# Mutating a minibinder against a Thermococcus rubrerythrin domain

The binder covers a largely helical surface of a rubrerythrin diiron-binding domain-containing protein from Thermococcus, where nonpolar side chains lie beside charged ones. It is a 63-residue minibinder with three helices. All structures and binding effects described here are computed, not measured.

Target sequence: MVIDVDIIQDVEILLKNLNGYELLSYAICNEKCGAETYEWLAKRVEGMLADEFLQLAGEKRKHAAQMSELFERLYPGMKPLEFNAPPLDTLPVCTEMMRVGDVENALALALISEAMGRDIYRKLQRMAGDEEVATLFGELAAIKENAYERLLKLYNEVIGE

Starting binder: MDEEDEEDLEEMVEDAEDLVRRAKKSGSIFNPSFRRLAGAFLKVIYELFGEEAYERLKKVFFF

Backbone model:
């Protein structure tokens, strides 16, 4: 796989200078996109796995709402910046999954998304200049850790531990 | 990379190794979506944690 690095310098400059406004905008976008991904996955599986995906999607929408309320308090009258969410949460992975379509691949993608997102949120927590934003990133990282553990347990019980 | 970043990197490597092992067992390692997500993750890791972290994780995902 060839990774396009043409934009790395511009992205690097942006990430090094992110402030609470940009970081919170980023997090809101990520959670909404993640929710849509899990909702898409839930429509393509059945039973307990669908319930788990719907629960995860609901949690992401709840946290996006919480972050939007925080955004309004910190930046009244402003509109969150629109980011292409990180590839881990914004790629229409559901579109790629339509081509593969099996539960094992869906679980593998969900696992990598949660683990990687957790690690990214931990780093963003340390980069946040605003204490409330840093606390929220820490909470989001913990939630992704919990989701990762839940999905890993399900993966092990259903597919091949 | 500071001490907290190194601690995160070690955890990331362990998780990535586990994920790759599972993906190899299932055949997902050949799935274009899996490879695309891994590549996108590596790009973000390069930006947030630097080249050393990127190279370590790249070896796990693609070698």
């Amino acid at each position: 796989m060839v990774i396009d690095v043409d934009i790395i310098q511009d992205v690097e400059i942006l990430l090094k200078n992110l402030n609470g406004y940009e970081l919170l905008s980023y997090a809101i976008c990520n959670e909404k996109c993640g929710a849509e991904t899990y909702e898409w996955l839930a429509k393509r599986v059945e039973g307990m796995l669908a319930d788990e995906f719907l629960q995860l999607a609901g949690e992401k929408r709840k946290h996006a709402a919480q972050m939007s309320e925080l955004f309004e308090r910190l930046y009244p009258g402003m509109k969150p910046l629109e980011f292409n969410a990180p590839p881990l949460d914004t790629l229409p992975v559901c579109t790629e999954m339509m081509r593969v379509g099996d539960v094992e691949n869906a679980l593998a993608l969900a696992l990598i998304s949660e683990a990687m997102g957790r690690d990214i949120y931990r780093k963003l927590q340390r980069m946040a200049g605003d204490e409330e934003v840093a606390t929220l990133f820490g909470e989001l990282a913990a939630i992704k850790e919990n989701a990762y553990e839940r999905l890993l347990k399900l993966y092990n019980e259903v597919i091949g531990e | 990379m500071d001490e907290e970043d190194e601690e995160d990197l070690e955890e990331m490597v362990e998780d990535a190794e586990d994920l790759v092992r599972r993906a190899k067992k299932s055949g997902s390692i050949f799935n274009p979506s899996f490879r695309r997500l891994a590549g996108a993750f590596l790009k973000v890791i390069y930006e947030l944690f630097g080249e050393e972290a990127y190279e370590r994780l790249k070896k796990v995902f693609f070698f």

Each variant is built from and compared with the reference, the best design so far.

## L37F/L42Y/L48F

Introducing L37F/L42Y/L48F greatly lowers predicted affinity. In the reference, helix 2 sets L37 against target L88, L91, L109 and I112, and L48 against target L15, I120, K123 and M127; L42 makes no lasting contact. The variant has no reliable docked structure. Three aromatic rings may crowd the fit, but their effects cannot be separated.

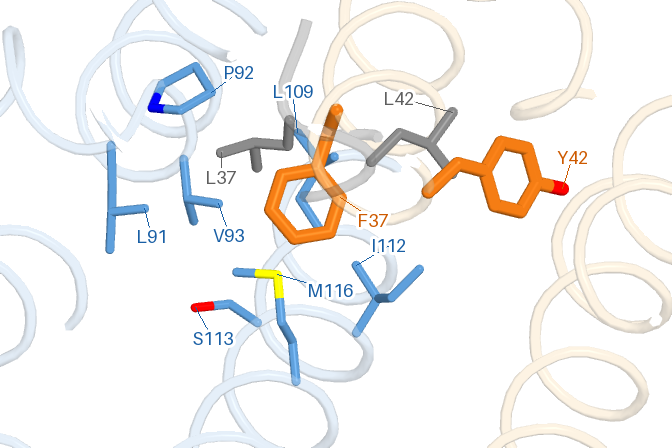
L37F/L42Y near target L91, L109 and I112, with old side chains gray, new ones orange and target residues blue. Each close-up shows one of several predicted models, with close polar atoms joined by dashes; the text follows the consensus of the predictions, so the two can differ.

## L42M

The predicted result of L42M is a loss of affinity. The binder can no longer be placed with confidence, although L42 has no steady partner on the target. Contacts do not explain this; the leucine may support the binder's own fold.

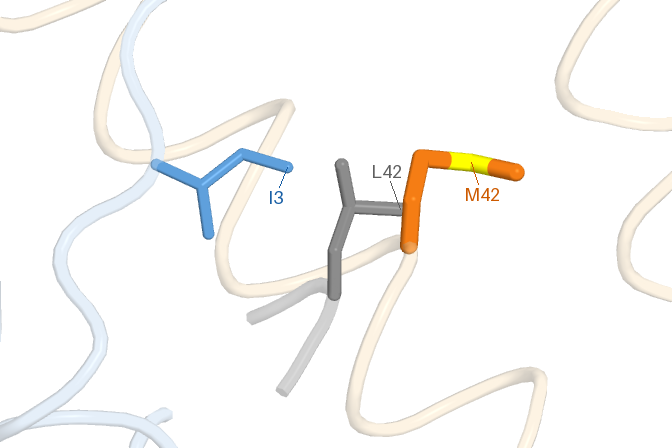
L42M beside target I3.

## R36V/L37S/E47I

With R36V/L37S/E47I present, the binder's hold is expected to loosen. In helix 2, V36 gives up the salt bridge to target E96, and the small, polar S37 only grazes target L109. The binder shifts, and I47 moves from target I8 and L15 to N19 and E22. Lost nonpolar contact is a plausible cause, though no mutation is isolated.

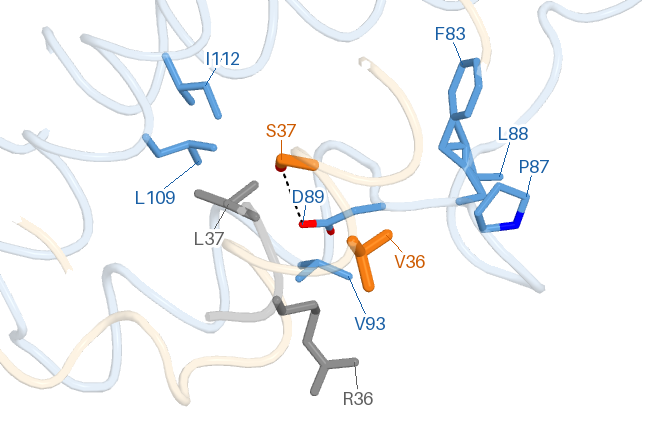
L37S/R36V with target L88, V93, L109 and I112.

## R36E

Relative to the reference, R36E is predicted to bind about the same. The salt bridge to target E96 becomes a pairing of like charges, while binder L37 gains contact with target M116. The bridge thus appears dispensable, perhaps because water screens these charges. The reference keeps R36.

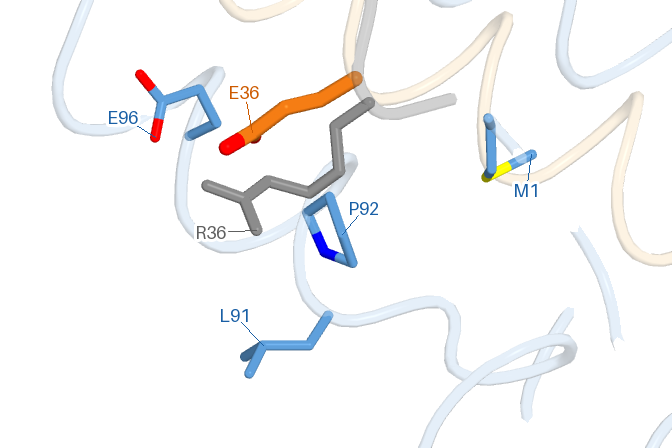
R36E near target P92 and E96.

## L19I/A38I/L48K

Introducing L19I/A38I/L48K sharply reduces predicted affinity, and no dependable complex emerges. In the reference, L19 of helix 1 meets target L111 and I112, and A38 of helix 2 just brushes I112. Lysine at binder position 48 would bring positive charge into a mostly nonpolar site beside target K123, a possible but unisolated cause.

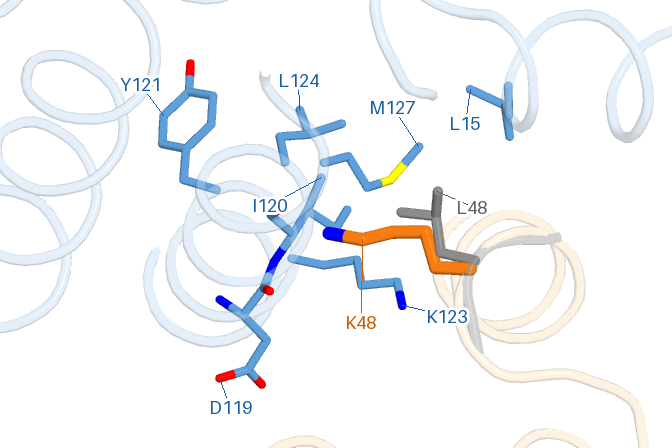
L48K laid onto the earlier design's pose, among target L15, I120, K123 and M127.

## D15W/D18Y/S28N

A large loss of affinity is the computed result of D15W/D18Y/S28N. The reference's D15, in helix 1, forms a salt bridge with target R118; D18 lightly touches target Y148 and L152, and loop residue S28 hydrogen-bonds to target N105. The variant's placement is uncertain. Removing the bridge or adding two bulky rings could contribute.

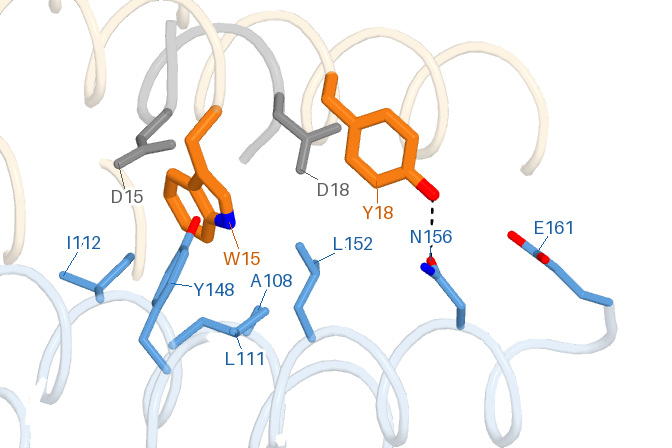
D15W/D18Y near target L111, Y148 and L152.

## M12D

With M12D present, the hold is expected to loosen greatly. M12 in helix 1 rests against target D119, and the variant yields no trustworthy pose. Aspartate would replace a flexible nonpolar chain with a carboxylate facing another carboxylate, so both repulsion and lost packing are plausible.

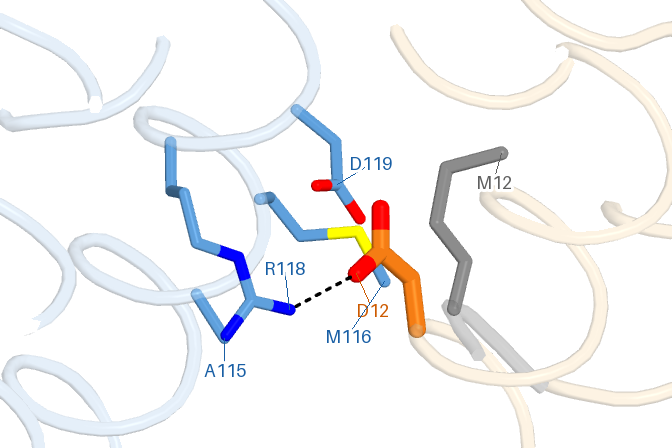
M12D with target M116, R118 and D119.

## F34D/F41Y/V44R

Relative to the reference, F34D/F41Y/V44R is predicted to bind far worse. The original helix 2 residues all meet nonpolar target groups: F34 touches L109 and I112, F41 touches L88 and M116, and V44 touches I120. No convincing complex is found. Burying two charges and a hydroxyl would be costly, although their individual shares are unknown.

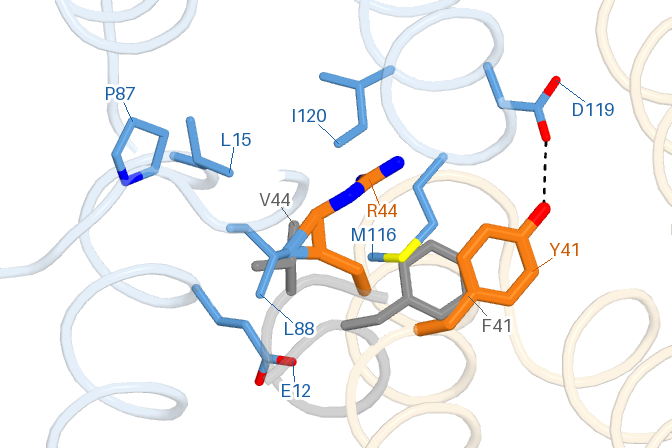
V44R/F41Y near target L88, M116 and I120.

## L48M

Introducing L48M lowers predicted affinity and leaves the docking uncertain. Methionine is nonpolar too, but unbranched and more flexible. The site formed by target L15, I120, K123 and M127 therefore seems to favor leucine's shape as well as its hydrophobicity.

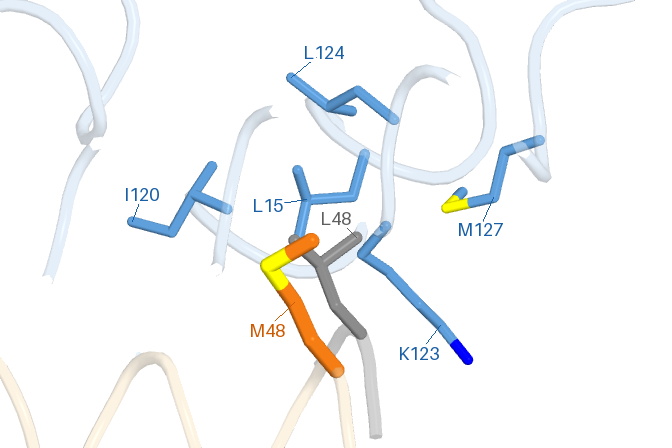
L48M among target L15, I120, K123 and M127.

## L42E

The prediction for L42E is a loss of affinity. As with methionine, no reliable pose results, and there is no steady target contact to lose. That both a nonpolar and a charged replacement fare worse suggests a structural role for leucine within the binder.

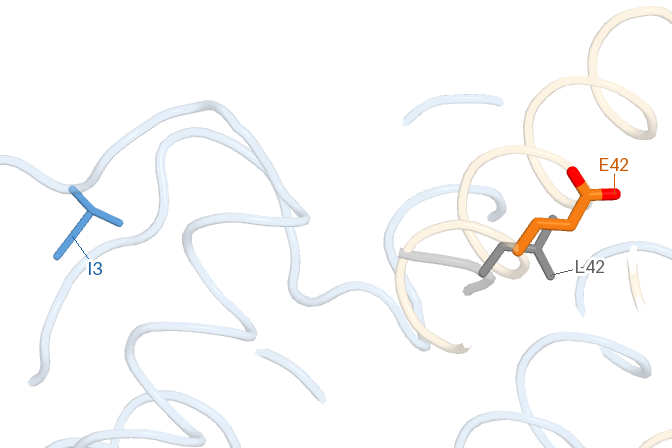
L42E beside target I3.

## F41L

With F41L present, the hold is expected to tighten greatly. Leucine keeps the contact with target M116 and exchanges L88 for I112. In helix 1, binder D5 now lies against target K123, and binder D8 against target D119 despite their like charges. The smaller side chain may let both helices settle more closely. This variant becomes the reference.

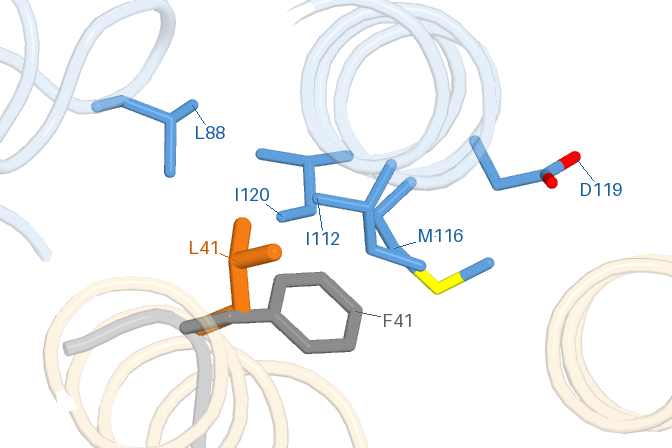
F41L with target L88, I112 and M116.

## S28T/L37I/E47N

Relative to the new reference, S28T/L37I/E47N is predicted to bind worse. T28 keeps the hydrogen bond to target N105 and adds packing there. I37 retains target L109 but trades L91 and I112 for P92 and E96, while N47 keeps target E12 and loses L15. Binder L48 also loses target L124. Isoleucine's branching near the backbone may fit poorly at position 37, but this is not tested alone.

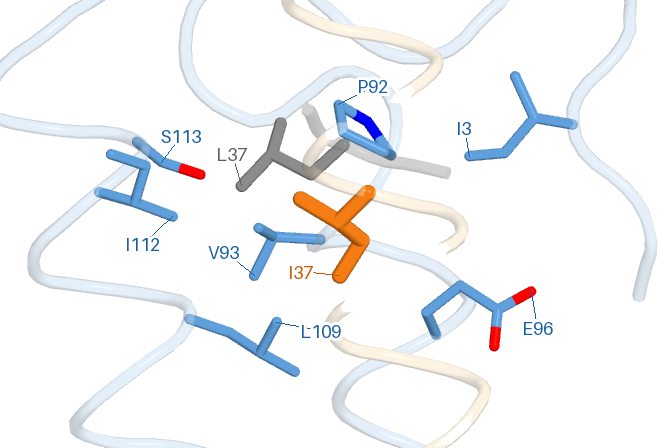
L37I near target P92, E96, L109 and I112.

## F34Y/K43I/L48Y

Introducing F34Y/K43I/L48Y greatly decreases predicted affinity. Y34 moves from target A108 to L109 and I112, and I43 in helix 2 exchanges target D4 for V11. Y48 keeps target L15 and L124 but loses K123 and M127. The packing that binder D5 and D8 gained with F41L also disappears. A poorly fitting ring at position 48 would agree with the other results there, though any of the three mutations could contribute.

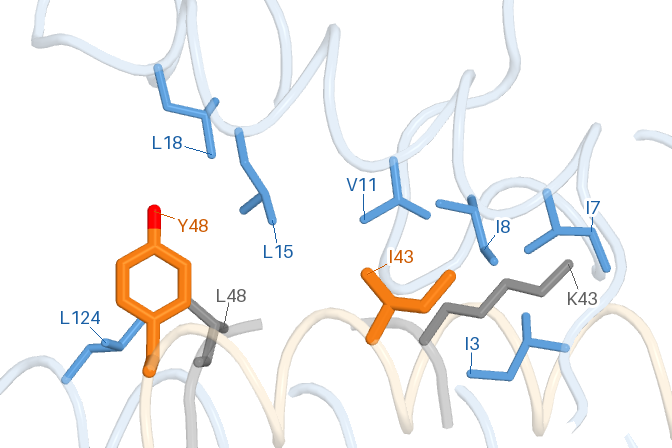
L48Y/K43I with target I3, V11, L15 and L124.

## E11G/D15P/F34K

The modelled outcome of E11G/D15P/F34K is a steep fall in affinity. In the reference, E11 forms salt bridges with target R118 and R122, D15 pairs with R118, and F34 touches target A108. The variant cannot be docked reliably. Glycine and proline remove those acids and may destabilize helix 1, while lysine brings charge to a nonpolar patch.

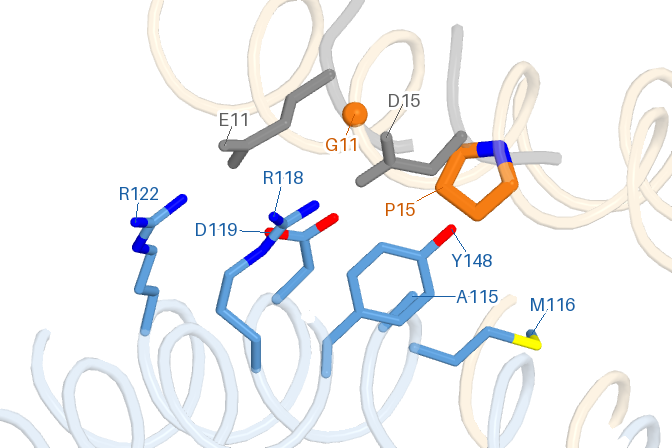
E11G/D15P near target R118, R122 and Y148.

## L48R

With L48R present, the hold is expected to loosen markedly, and no credible pose remains. The reference's leucine nestles among target L15, K123, L124 and M127. Arginine would probably have to shed water there and approach the positive K123, which may explain why this single change is so costly.

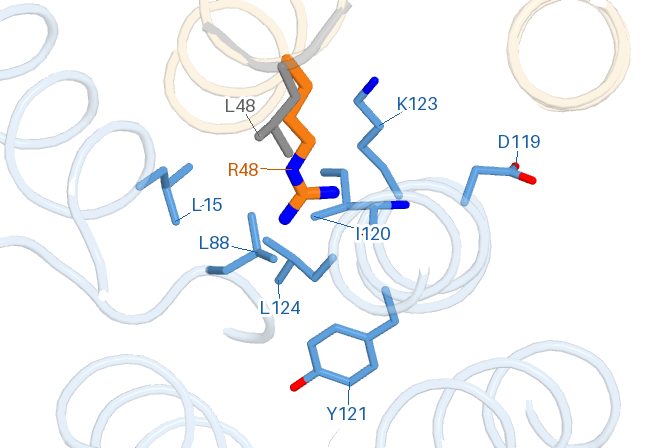
L48R laid onto the earlier design's pose, near target L15, K123 and L124.

## L19I/S26T/E47N

Relative to the reference, L19I/S26T/E47N is predicted to bind better. I19 keeps target L111 and I112 but leaves Y148. T26, in helix 1, still touches target E104 but loses the hydrogen bonds to E104 and Y155, and binder R22 loses target L152. N47 keeps target L15 and no longer touches the acidic E12.

These lost contacts do not readily explain a gain. Removing an acid near target E12 may help, but E47N and L19I each also occur in a poorer variant, and none of the three is tested alone. All are carried into the new reference.

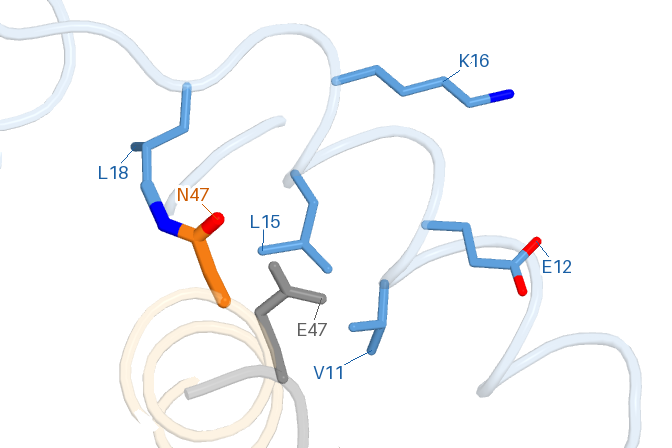
E47N with target V11, E12 and L15.

## F34Y

Introducing F34Y leaves predicted affinity essentially unchanged. Tyrosine keeps target A108 and I112 and adds L109, while binder L37 loses target V93. The site apparently tolerates the hydroxyl, suggesting that the loss with F34Y/K43I/L48Y arises mainly from the other mutations. The reference keeps F34.

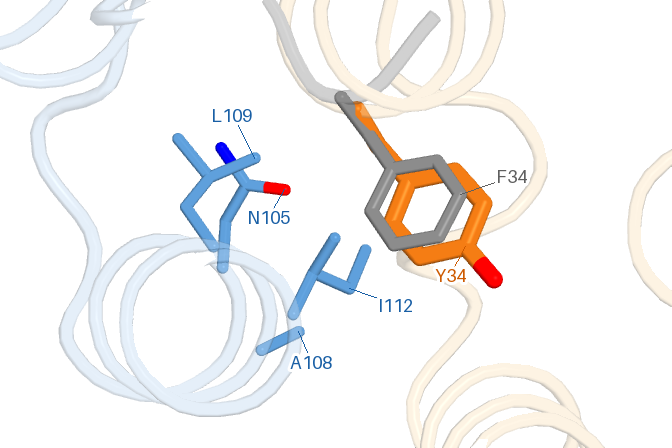
F34Y with target A108, L109 and I112.

## The final design

The best design carries L19I/S26T/F41L/E47N. It is predicted to bind far better than the starting binder, with a confidently modelled interface.

Final binder: MDEEDEEDLEEMVEDAEDIVRRAKKTGSIFNPSFRRLAGALLKVIYNLFGEEAYERLKKVFFF

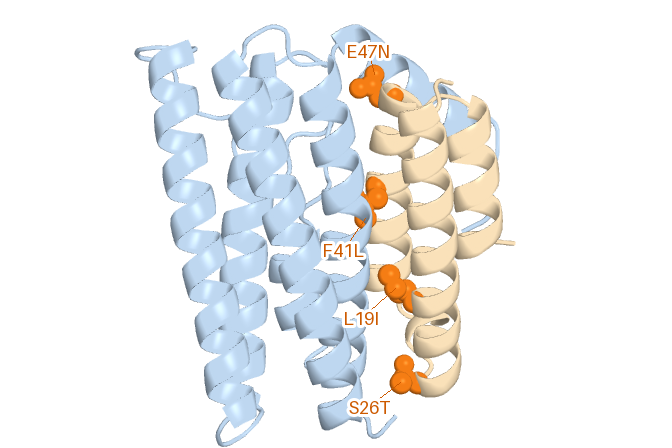
The final complex, with the target pale blue, the binder pale orange and the L19I/S26T/F41L/E47N side chains as orange spheres.

## What the target wants from a binder

The predictions favor well-fitted nonpolar side chains along the target's L109, I112, M116, I120 and L124. The clearest preferences are for leucine at binder position 41, against target I112 and M116, and at position 48, against target I120, K123, L124 and M127. Position 34 accepts phenylalanine or tyrosine. Binder I19, L37 and V44 extend this surface, though the evidence for them comes only from combined mutations.

On helix 1, the modelled interface pairs binder E4, D5, D8, E11 and D15 with the basic patch of target R118, R122, K123 and R126. These acids look worth keeping, although none is tested singly. Methionine is favored over aspartate at binder position 12, opposite target D119. By contrast, the charge at binder position 36 seems to matter little.

The predictions argue against charges in the nonpolar contact surface, an acid at position 12, and probably glycine and proline within helix 1. They also favor keeping binder L42, even though it makes no steady contact with the target.